Side-chain swaps in a nanobody designed against a Tannerella DUF4412 protein

The target is a DUF4412 domain-containing protein from Tannerella.

Target sequence: MKMRLFITGLLLLSGIRLSAQEMTKYGIKSAVIKKEVTTMGQKMQNTLYFDDYGKKEAAELHIKVTNMDKLMRTIVEGKTNVAIDLEEKKAYRMPASDEPKNYRNLTQEDRTKYNIREGGEEEIAGKLCKKYTLDIPQGDTKFQATVWIWEGIMLKFESVNEGQVVVTDEAKEIRENETIPADKFTIPEGFTVHEQK

Starting nanobody, numbered sequentially along the chain: QVQLQESGGGLVQAGGSLRLSCAASGTIFSLSAFGWYRQAPGKERELVASIRRKKSTNYADSVKGRFTISRDNAKNTVYLQMNSLKPEDTAVYYCAVYNLELIILPRYRGYWGQGTQVTVSS

Structure prediction before any mutation:
Amino acid sequence: MKMRLFITGLLLLSGIRLSAQEMTKYGIKSAVIKKEVTTMGQKMQNTLYFDDYGKKEAAELHIKVTNMDKLMRTIVEGKTNVAIDLEEKKAYRMPASDEPKNYRNLTQEDRTKYNIREGGEEEIAGKLCKKYTLDIPQGDTKFQATVWIWEGIMLKFESVNEGQVVVTDEAKEIRENETIPADKFTIPEGFTVHEQK
Amino acid sequence: QVQLQESGGGLVQAGGSLRLSCAASGTIFSLSAFGWYRQAPGKERELVASIRRKKSTNYADSVKGRFTISRDNAKNTVYLQMNSLKPEDTAVYYCAVYNLELIILPRYRGYWGQGTQVTVSS
Repeated sequence: MKMRLFITGLLLLSGIRLSAQEMTKYGIKSAVIKKEVTTMGQKMQNTLYFDDYGKKEAAELHIKVTNMDKLMRTIVEGKTNVAIDLEEKKAYRMPASDEPKNYRNLTQEDRTKYNIREGGEEEIAGKLCKKYTLDIPQGDTKFQATVWIWEGIMLKFESVNEGQVVVTDEAKEIRENETIPADKFTIPEGFTVHEQK
Repeated sequence: QVQLQESGGGLVQAGGSLRLSCAASGTIFSLSAFGWYRQAPGKERELVASIRRKKSTNYADSVKGRFTISRDNAKNTVYLQMNSLKPEDTAVYYCAVYNLELIILPRYRGYWGQGTQVTVSS
């Protein structure tokens, strides 16, 4: 009559496995997210692609009101960012940006470095988002950003410079669990690759 | 570090012309959007003109037909040609760039130059 101890032990192991999922960048496996960017009096379409809970990420910038040209793509793979000029067939490898890496697991270091302030909740594109205000370093100064986070994913971003909103980037359509073509996450063959300092 | 250096400002009589230049470094010039803003004394900074990679441009209504924004990718330089200048164009003119970091927070970072004074006398 000691089979109850095995059942209890098994449940404890299951609880430990559930904690491991909180470490992924995104809470869903894959998505295609169409976003609208407004800056300098113009609107553009920004399409985010990710797979493997954010281990593979890419974005493509299009001009919405004209032919759906792929003007540039950015890929995140490991510790590198790659900006891809699709028209000139050039790629630029650059260091990762100075920003929080995982909104599902904000560290005390993140909260101190970026002065992260929680600002309630708001629905963006049908998803309930947590809202944060951050101070983002920019050379000798900083600017304020507001971000709307759902499952670790930034569905909206807004920046202010000297009292003026200068960029808004907002999700308009979310397609979860889409199959993402693998070539979205790679530099196309025949491109010249440059290292950005 | 992004650096923007404006030049070409000065004093000019009404009806005259000036060409402003903005030399950019520390950014991928061909992938960046650029703009010119101006700020008159006691006023908020306002967008004057902007230009995207494919020469898609936008102008404030007050300068349409008089000002032309352009870019020279080989020289990493953005220009503002200002014709038929009026006293109301008197301001400090700032070059701005937005780096397109499409996936990572923040997705766009804006940088300003130090500005160049344009004074239009009547």

Every structure and effect described here comes from computational prediction, and none is measured.

Design 1. The swap is Leu31 to Pro in the binder's CDR1, where leucine rests against Met72, Asp85 and Tyr92 of the target. It greatly weakens predicted binding, and the starting nanobody remains the reference. The variant has no reliable pose from which to read contacts. Proline is shorter than leucine and restricts the backbone, so it may lose the nonpolar contact, distort the loop, or both.

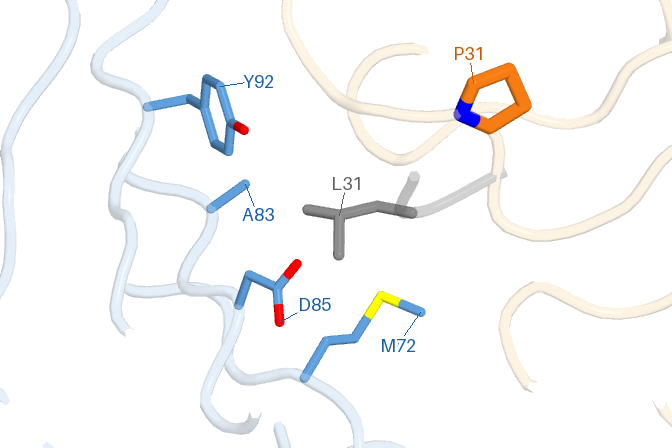
Leu31 to Pro, laid onto the reference pose near target Met72, Asp85 and Tyr92, with the old side chain gray, the new one orange and target residues blue. Here and below, any dashes link polar atoms that lie close in one sampled model; the text counts only contacts that most of the models share.

Design 2. Three binder swaps come together: Ile28 to Leu, Ser50 to Trp and Gly110 to Leu. Ile28 lies against target Tyr92, Ser50 touches target Met40 and hydrogen-bonds to its backbone, and the Gly110 backbone bonds to target Gln138. The complex shows impaired predicted binding, so the reference stays. No pose is dependable. Tryptophan may be too bulky for the serine's place, but the three swaps cannot be separated.

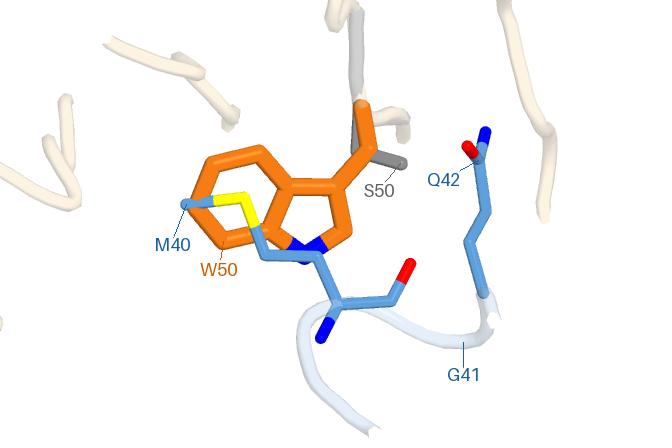
Ser50 to Trp, laid onto the reference pose beside target Met40, Gly41 and Gln42.

Design 3. Binder Tyr98 to Arg, in CDR3, replaces a ring that sits on target Met40, Val166 and Val167. The substitution sharply reduces predicted affinity and is dropped. The modelled placement is too uncertain to inspect, but those former neighbours are all nonpolar. They probably suit an aromatic ring much better than a charged group that must shed water to lie among them.

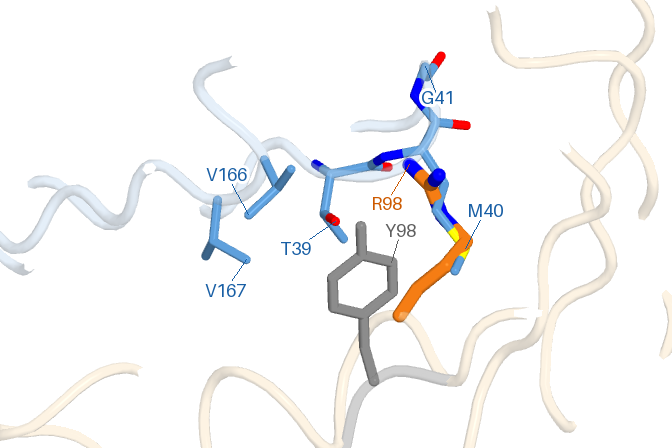
Tyr98 to Arg, laid onto the reference pose near target Met40, Val166 and Val167.

Design 4. The binder swaps are Gly26 to Ala, Tyr108 to Lys and Arg109 to Ser. Gly26 only grazes target Gln196, while Tyr108 contacts target Val167 and Arg109 lies on target Phe143. This binder should bind far less avidly than the reference, which stands. No trustworthy pose emerges. Losing two neighbouring CDR3 contacts could be the cause, though the loss cannot be assigned to any one swap.

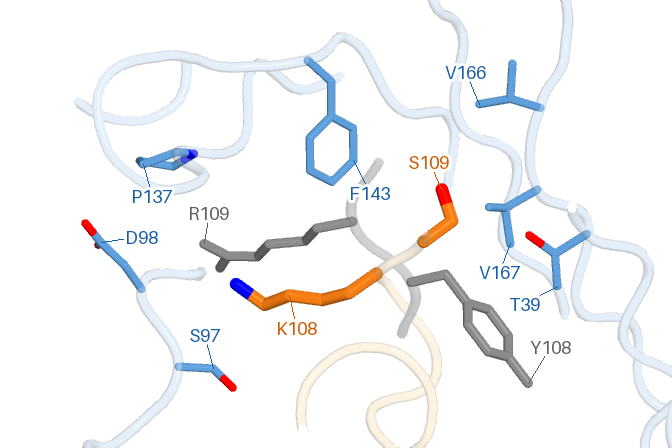
Tyr108 to Lys and Arg109 to Ser, with target residues including Phe143, Val166 and Val167.

Design 5. Binder Arg52 to Asn shortens a CDR2 side chain that hydrogen-bonds to target Gln42 and lies against both Gln42 and Met44. The predicted effect on binding is strongly positive, and this design becomes the reference. Asn52 keeps its contact and bond with Gln42 but leaves Met44. Elsewhere, binder Arg45 loses its salt bridge to target Glu162, and binder Asn58 and Tyr108 come away from target Gln42 and Val167, respectively. These losses do not explain a gain. Perhaps a compact, neutral amide makes the Gln42 bond without the cost of fitting a long, charged chain.

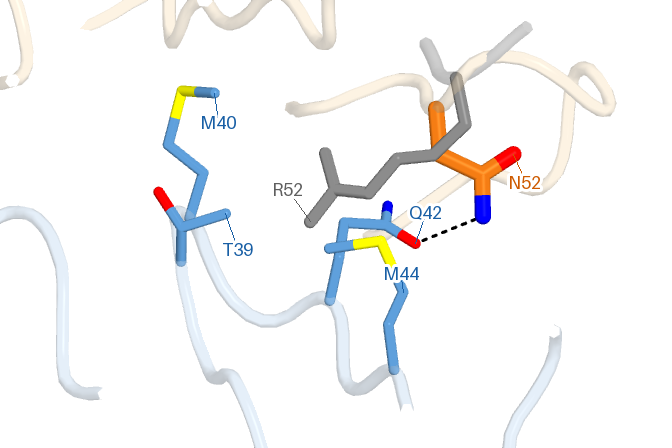
Arg52 to Asn, with target Thr39, Met40, Gln42 and Met44.

Design 6. Binder Glu101 to Trp changes a CDR3 residue that, in the new reference, touches target Met94. Predicted binding is essentially unchanged, and the swap is not kept. The tryptophan lies against target Met72, Ala83 and Met94, and its backbone bonds to target Thr74. Binder Ile103 and Tyr108 also pick up target Val37 and Val167, respectively. There seems to be room for a large ring here, but added contact does not always improve a design.

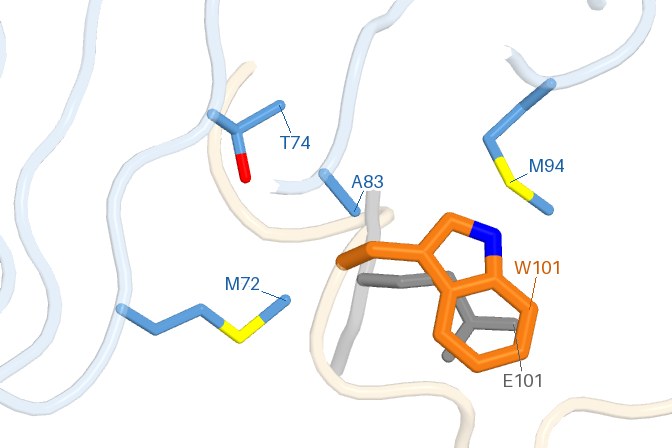
Glu101 to Trp, with target Met72, Thr74, Ala83 and Met94.

Design 7. The swap is binder Tyr108 to Arg, at a position that now only brushes target Phe143, Phe157 and Ser159. The complex shows about the same predicted binding, and the reference holds. Arg108 makes just a glancing contact with Phe157, while binder Lys54 gains contact with target Glu87. Neither side chain at 108 is much engaged, which probably explains the tolerance.

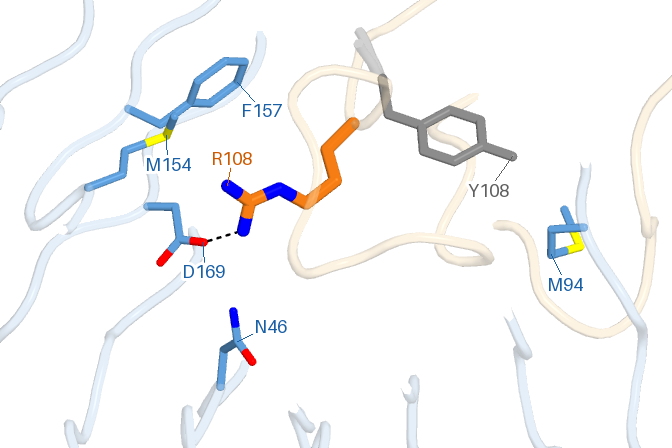
Tyr108 to Arg, with target residues including Met154, Phe157 and Asp169.

Design 8. This design combines binder Ser56 to Gly, Arg107 to Thr and Tyr108 to Phe. The Ser56 backbone bonds to target Gln42, Arg107 lies against target Ser97, and Tyr108 is only loosely engaged. The set is roughly neutral for predicted affinity and is not carried forward. Gly56 keeps the backbone bond, which needs no side chain. Thr107 skims the target and Phe108 has no lasting contact. Binder Arg53 gains a bond to the backbone of target Leu71, while binder Pro106 leaves target Glu99. The three replaced side chains appear to contribute little, although opposing effects could cancel.

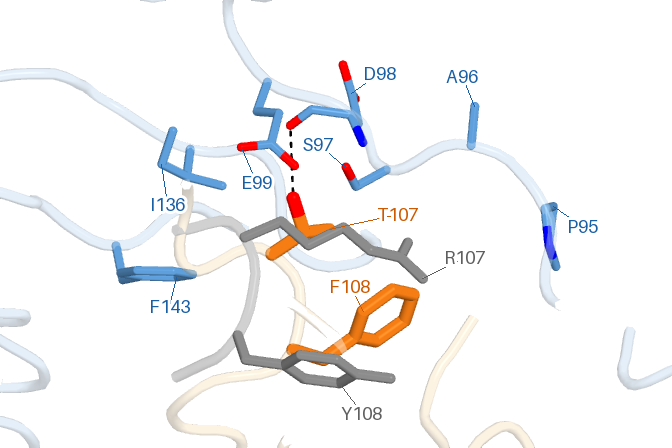
Tyr108 to Phe and Arg107 to Thr, with target residues including Ser97, Glu99, Ile136 and Phe143.

Design 9. The binder swaps are Leu31 to Arg, Leu105 to Met and Tyr108 to Ile. Leu31 rests on target Asp85 and Tyr92, Leu105 rests on target Glu99, and Tyr108 has only light contacts. The binder is expected to bind far less avidly than the reference and is set aside. It has no convincing pose. Position 108 has tolerated other changes and Leu31 to Pro was costly alone, so position 31 is a reasonable suspect, though it is not isolated here.

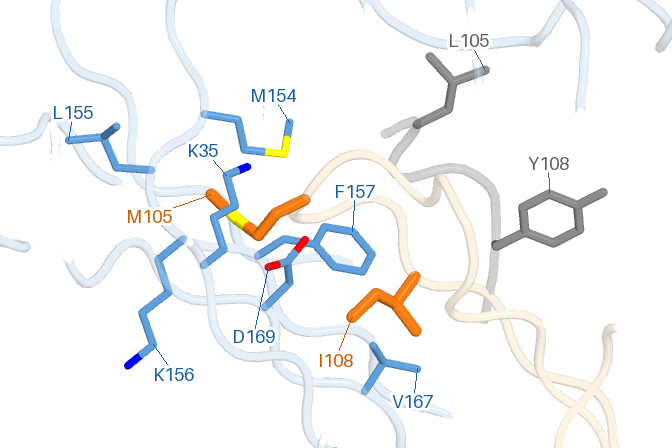
Leu105 to Met and Tyr108 to Ile, laid onto the reference pose near target Met154, Phe157 and Val167.

Design 10. Three CDR3 swaps are made: Tyr98 to Gly, Glu101 to Trp and Leu105 to Tyr. Tyr98 contacts target Thr39 and Val167, Glu101 contacts target Met94, and Leu105 contacts target Glu99. The predicted effect on binding is strongly negative, so the reference stays. The pose is unresolved. Trp101 was neutral alone, which points toward the other two swaps. Removing the Tyr98 ring would plausibly leave a gap, and Tyr105 may add to the loss.

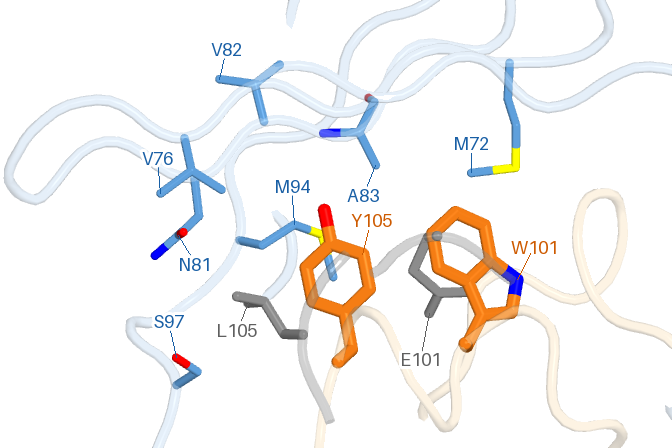
Leu105 to Tyr and Glu101 to Trp, laid onto the reference pose near target Met72, Val76, Ala83 and Met94.

Design 11. The binder swaps are Arg53 to Tyr, Tyr98 to Lys and Ile103 to Met. Arg53 touches target Leu71 and forms salt bridges with target Asp85 and Glu87. Tyr98 sits on target Thr39 and Val167, and Ile103 on target Asn46, Ala59 and Leu61. Together the swaps greatly weaken predicted binding, and none is kept. There is no reliable pose to read. Lys98 echoes the charge introduced in design 3, but tyrosine at 53 also cannot form salt bridges, and either could matter.

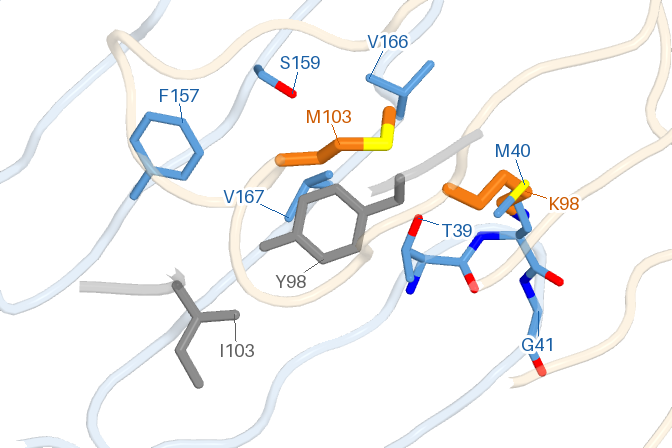
Ile103 to Met and Tyr98 to Lys, laid onto the reference pose near target Thr39, Met40, Phe157 and Val167.

Design 12. Three consecutive binder residues change: Tyr108 to Gly, Arg109 to Asn and Gly110 to Pro. Tyr108 grazes the target, Arg109 lies on target Phe143, and Gly110 has no consistent contact. The complex shows improved predicted binding and becomes the reference, with all three swaps joining Asn52. Gly108 remains peripheral. Asn109 keeps the Phe143 contact and hydrogen-bonds to target Gln138, Ser159 and Asn161. Pro110 settles onto target Met40, Val166 and Val167, and the backbones of both 109 and 110 bond to Gln138. An amide suits the polar group of residues and proline suits the nonpolar one, perhaps also stiffening the loop, but the gain belongs to the set.

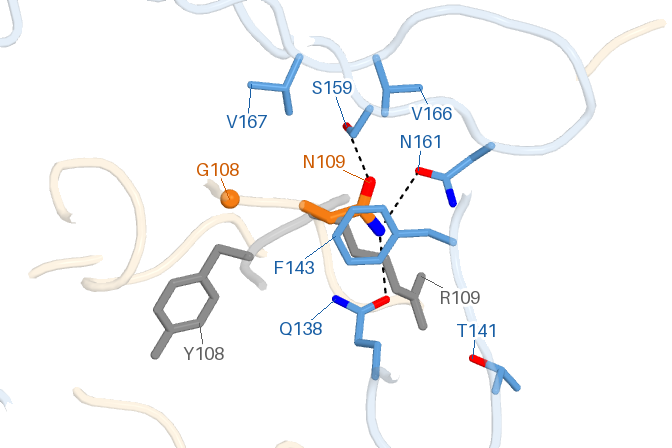
Arg109 to Asn and Tyr108 to Gly, with target residues including Gln138, Phe143, Ser159 and Asn161.

Design 13. The binder swaps are Ile28 to Gln, Gly108 to Trp and Tyr111 to Gln. Ile28 touches target Tyr92 and Gln196, Gly108 brushes target Phe157, Ser159 and Val167, and Tyr111 lies on target Gln138. The substitutions sharply reduce predicted affinity and are dropped. Both glutamines keep their predecessors' partners. Trp108 reaches target Val37, Met44, Leu61 and Val167, and its backbone bonds to target Ser159. Binder Ile104 and Leu105 gain contacts, while binder Asn52 loses its bond to target Gln42 and binder Lys54 leaves target Ile63. The large ring may push the binder out of position, or the glutamines may be poorer partners than the residues they replace.

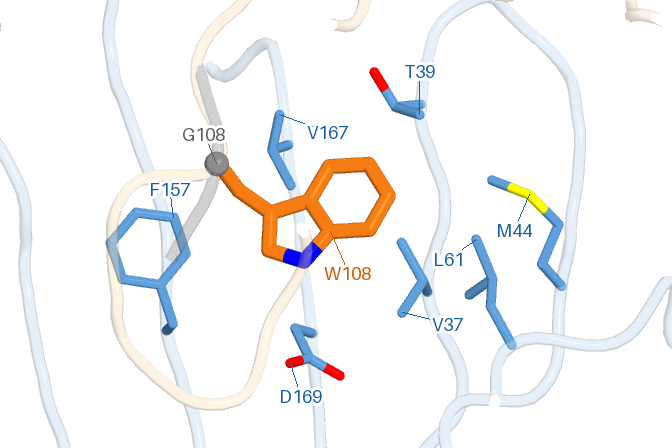
Gly108 to Trp, with target residues including Val37, Met44, Leu61 and Val167.

Design 14. Binder Gly108 to Arg is made alone, again where the glycine has only faint contacts. This binder should bind about as avidly as the reference, which is retained. Arg108 hydrogen-bonds to target Ser97 and forms a salt bridge with target Glu99. Binder Arg107 gives up those same partners and moves against target Asp169, close to the like charge of target Lys35. Binder Ile104 gains target Glu57. One arginine largely takes over from the other, which probably explains the even result.

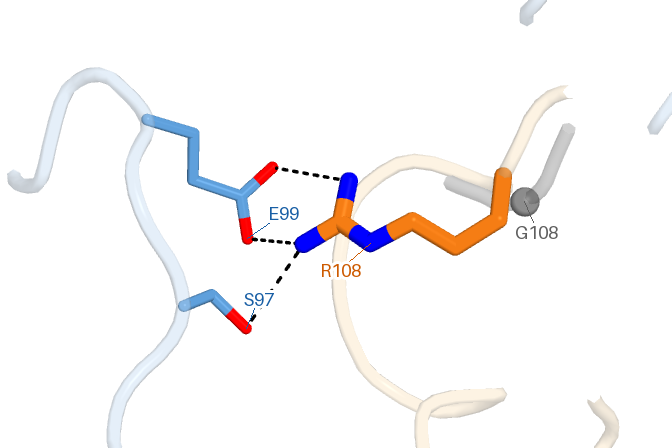
Gly108 to Arg, with target Ser97 and Glu99.

Design 15. Binder Arg107 to Ala trims a side chain that bonds to target Ser97, forms a salt bridge with target Glu99, and lies against both of them and target Phe157. The predicted effect on binding is positive, and the design becomes the reference. Ala107 sits against target Phe157 and Asp169, and binder Lys54 loses contact with target Ile63. The contacts alone do not account for the gain. The salt bridge may be worth less than it looks, and a methyl group may let the loop settle more easily. Threonine here, with other swaps and before the loop changed, brought no gain in design 8.

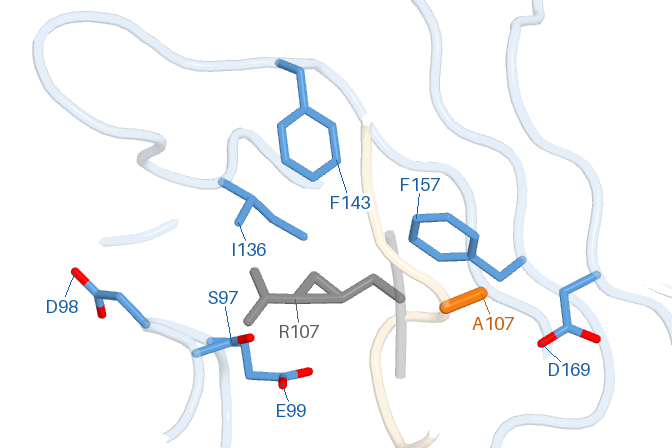
Arg107 to Ala, with target residues including Ser97, Glu99, Phe157 and Asp169.

Design 15 is the best overall. It carries Arg52 to Asn, Arg107 to Ala, Tyr108 to Gly, Arg109 to Asn and Gly110 to Pro. It is predicted to bind far better than the starting nanobody, and its interface is modelled with confidence.

Final sequence: QVQLQESGGGLVQAGGSLRLSCAASGTIFSLSAFGWYRQAPGKERELVASINRKKSTNYADSVKGRFTISRDNAKNTVYLQMNSLKPEDTAVYYCAVYNLELIILPAGNPYWGQGTQVTVSS

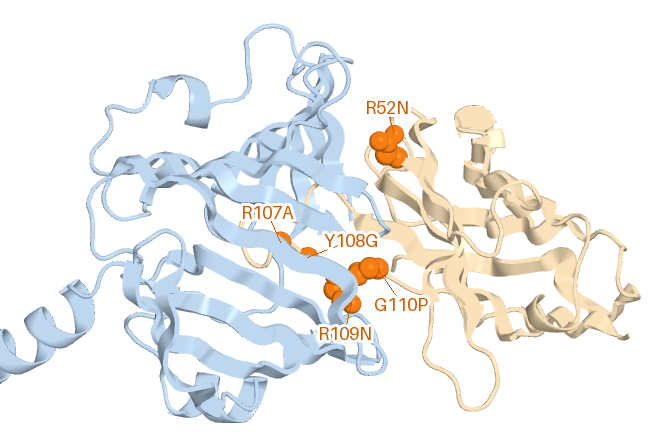
The whole final complex, with the target pale blue, the binder pale orange and the side chains that differ from the start as orange spheres.

The predictions favor a binder that covers this target's nonpolar surfaces with uncharged side chains. Binder Tyr98 lies on target Val37, Thr39, Met40, Met44 and Val167, with binder Pro110 sharing Met40 and Val167. Binder Leu31 covers target Met72 and Tyr92. Tyr98 and Leu31 have the firmest support, since each is costly to replace alone. Binder Leu100, Ile103 and Ile104 extend the coverage over target Leu61, Met72, Ile75 and Val76, although none is tested singly.

At the polar sites, the predictions favor short hydrogen-bonding side chains: binder Ser50 and Asn52 at target Gln42, and binder Asn109 among target Gln138, Ser159 and Asn161. Positive charge has a natural place at binder Arg53 and Lys54, facing target Asp85 and Glu87, though its value is not isolated. Binder position 107 does better with alanine than arginine, while 101 accepts tryptophan and 108 accepts arginine without benefit.

The predictions argue against proline at binder position 31, positive charge at 98, and arginine at 52. Tryptophan at 50 or 108 and loss of the ring at 111 also deserve caution, though each is seen only alongside other swaps.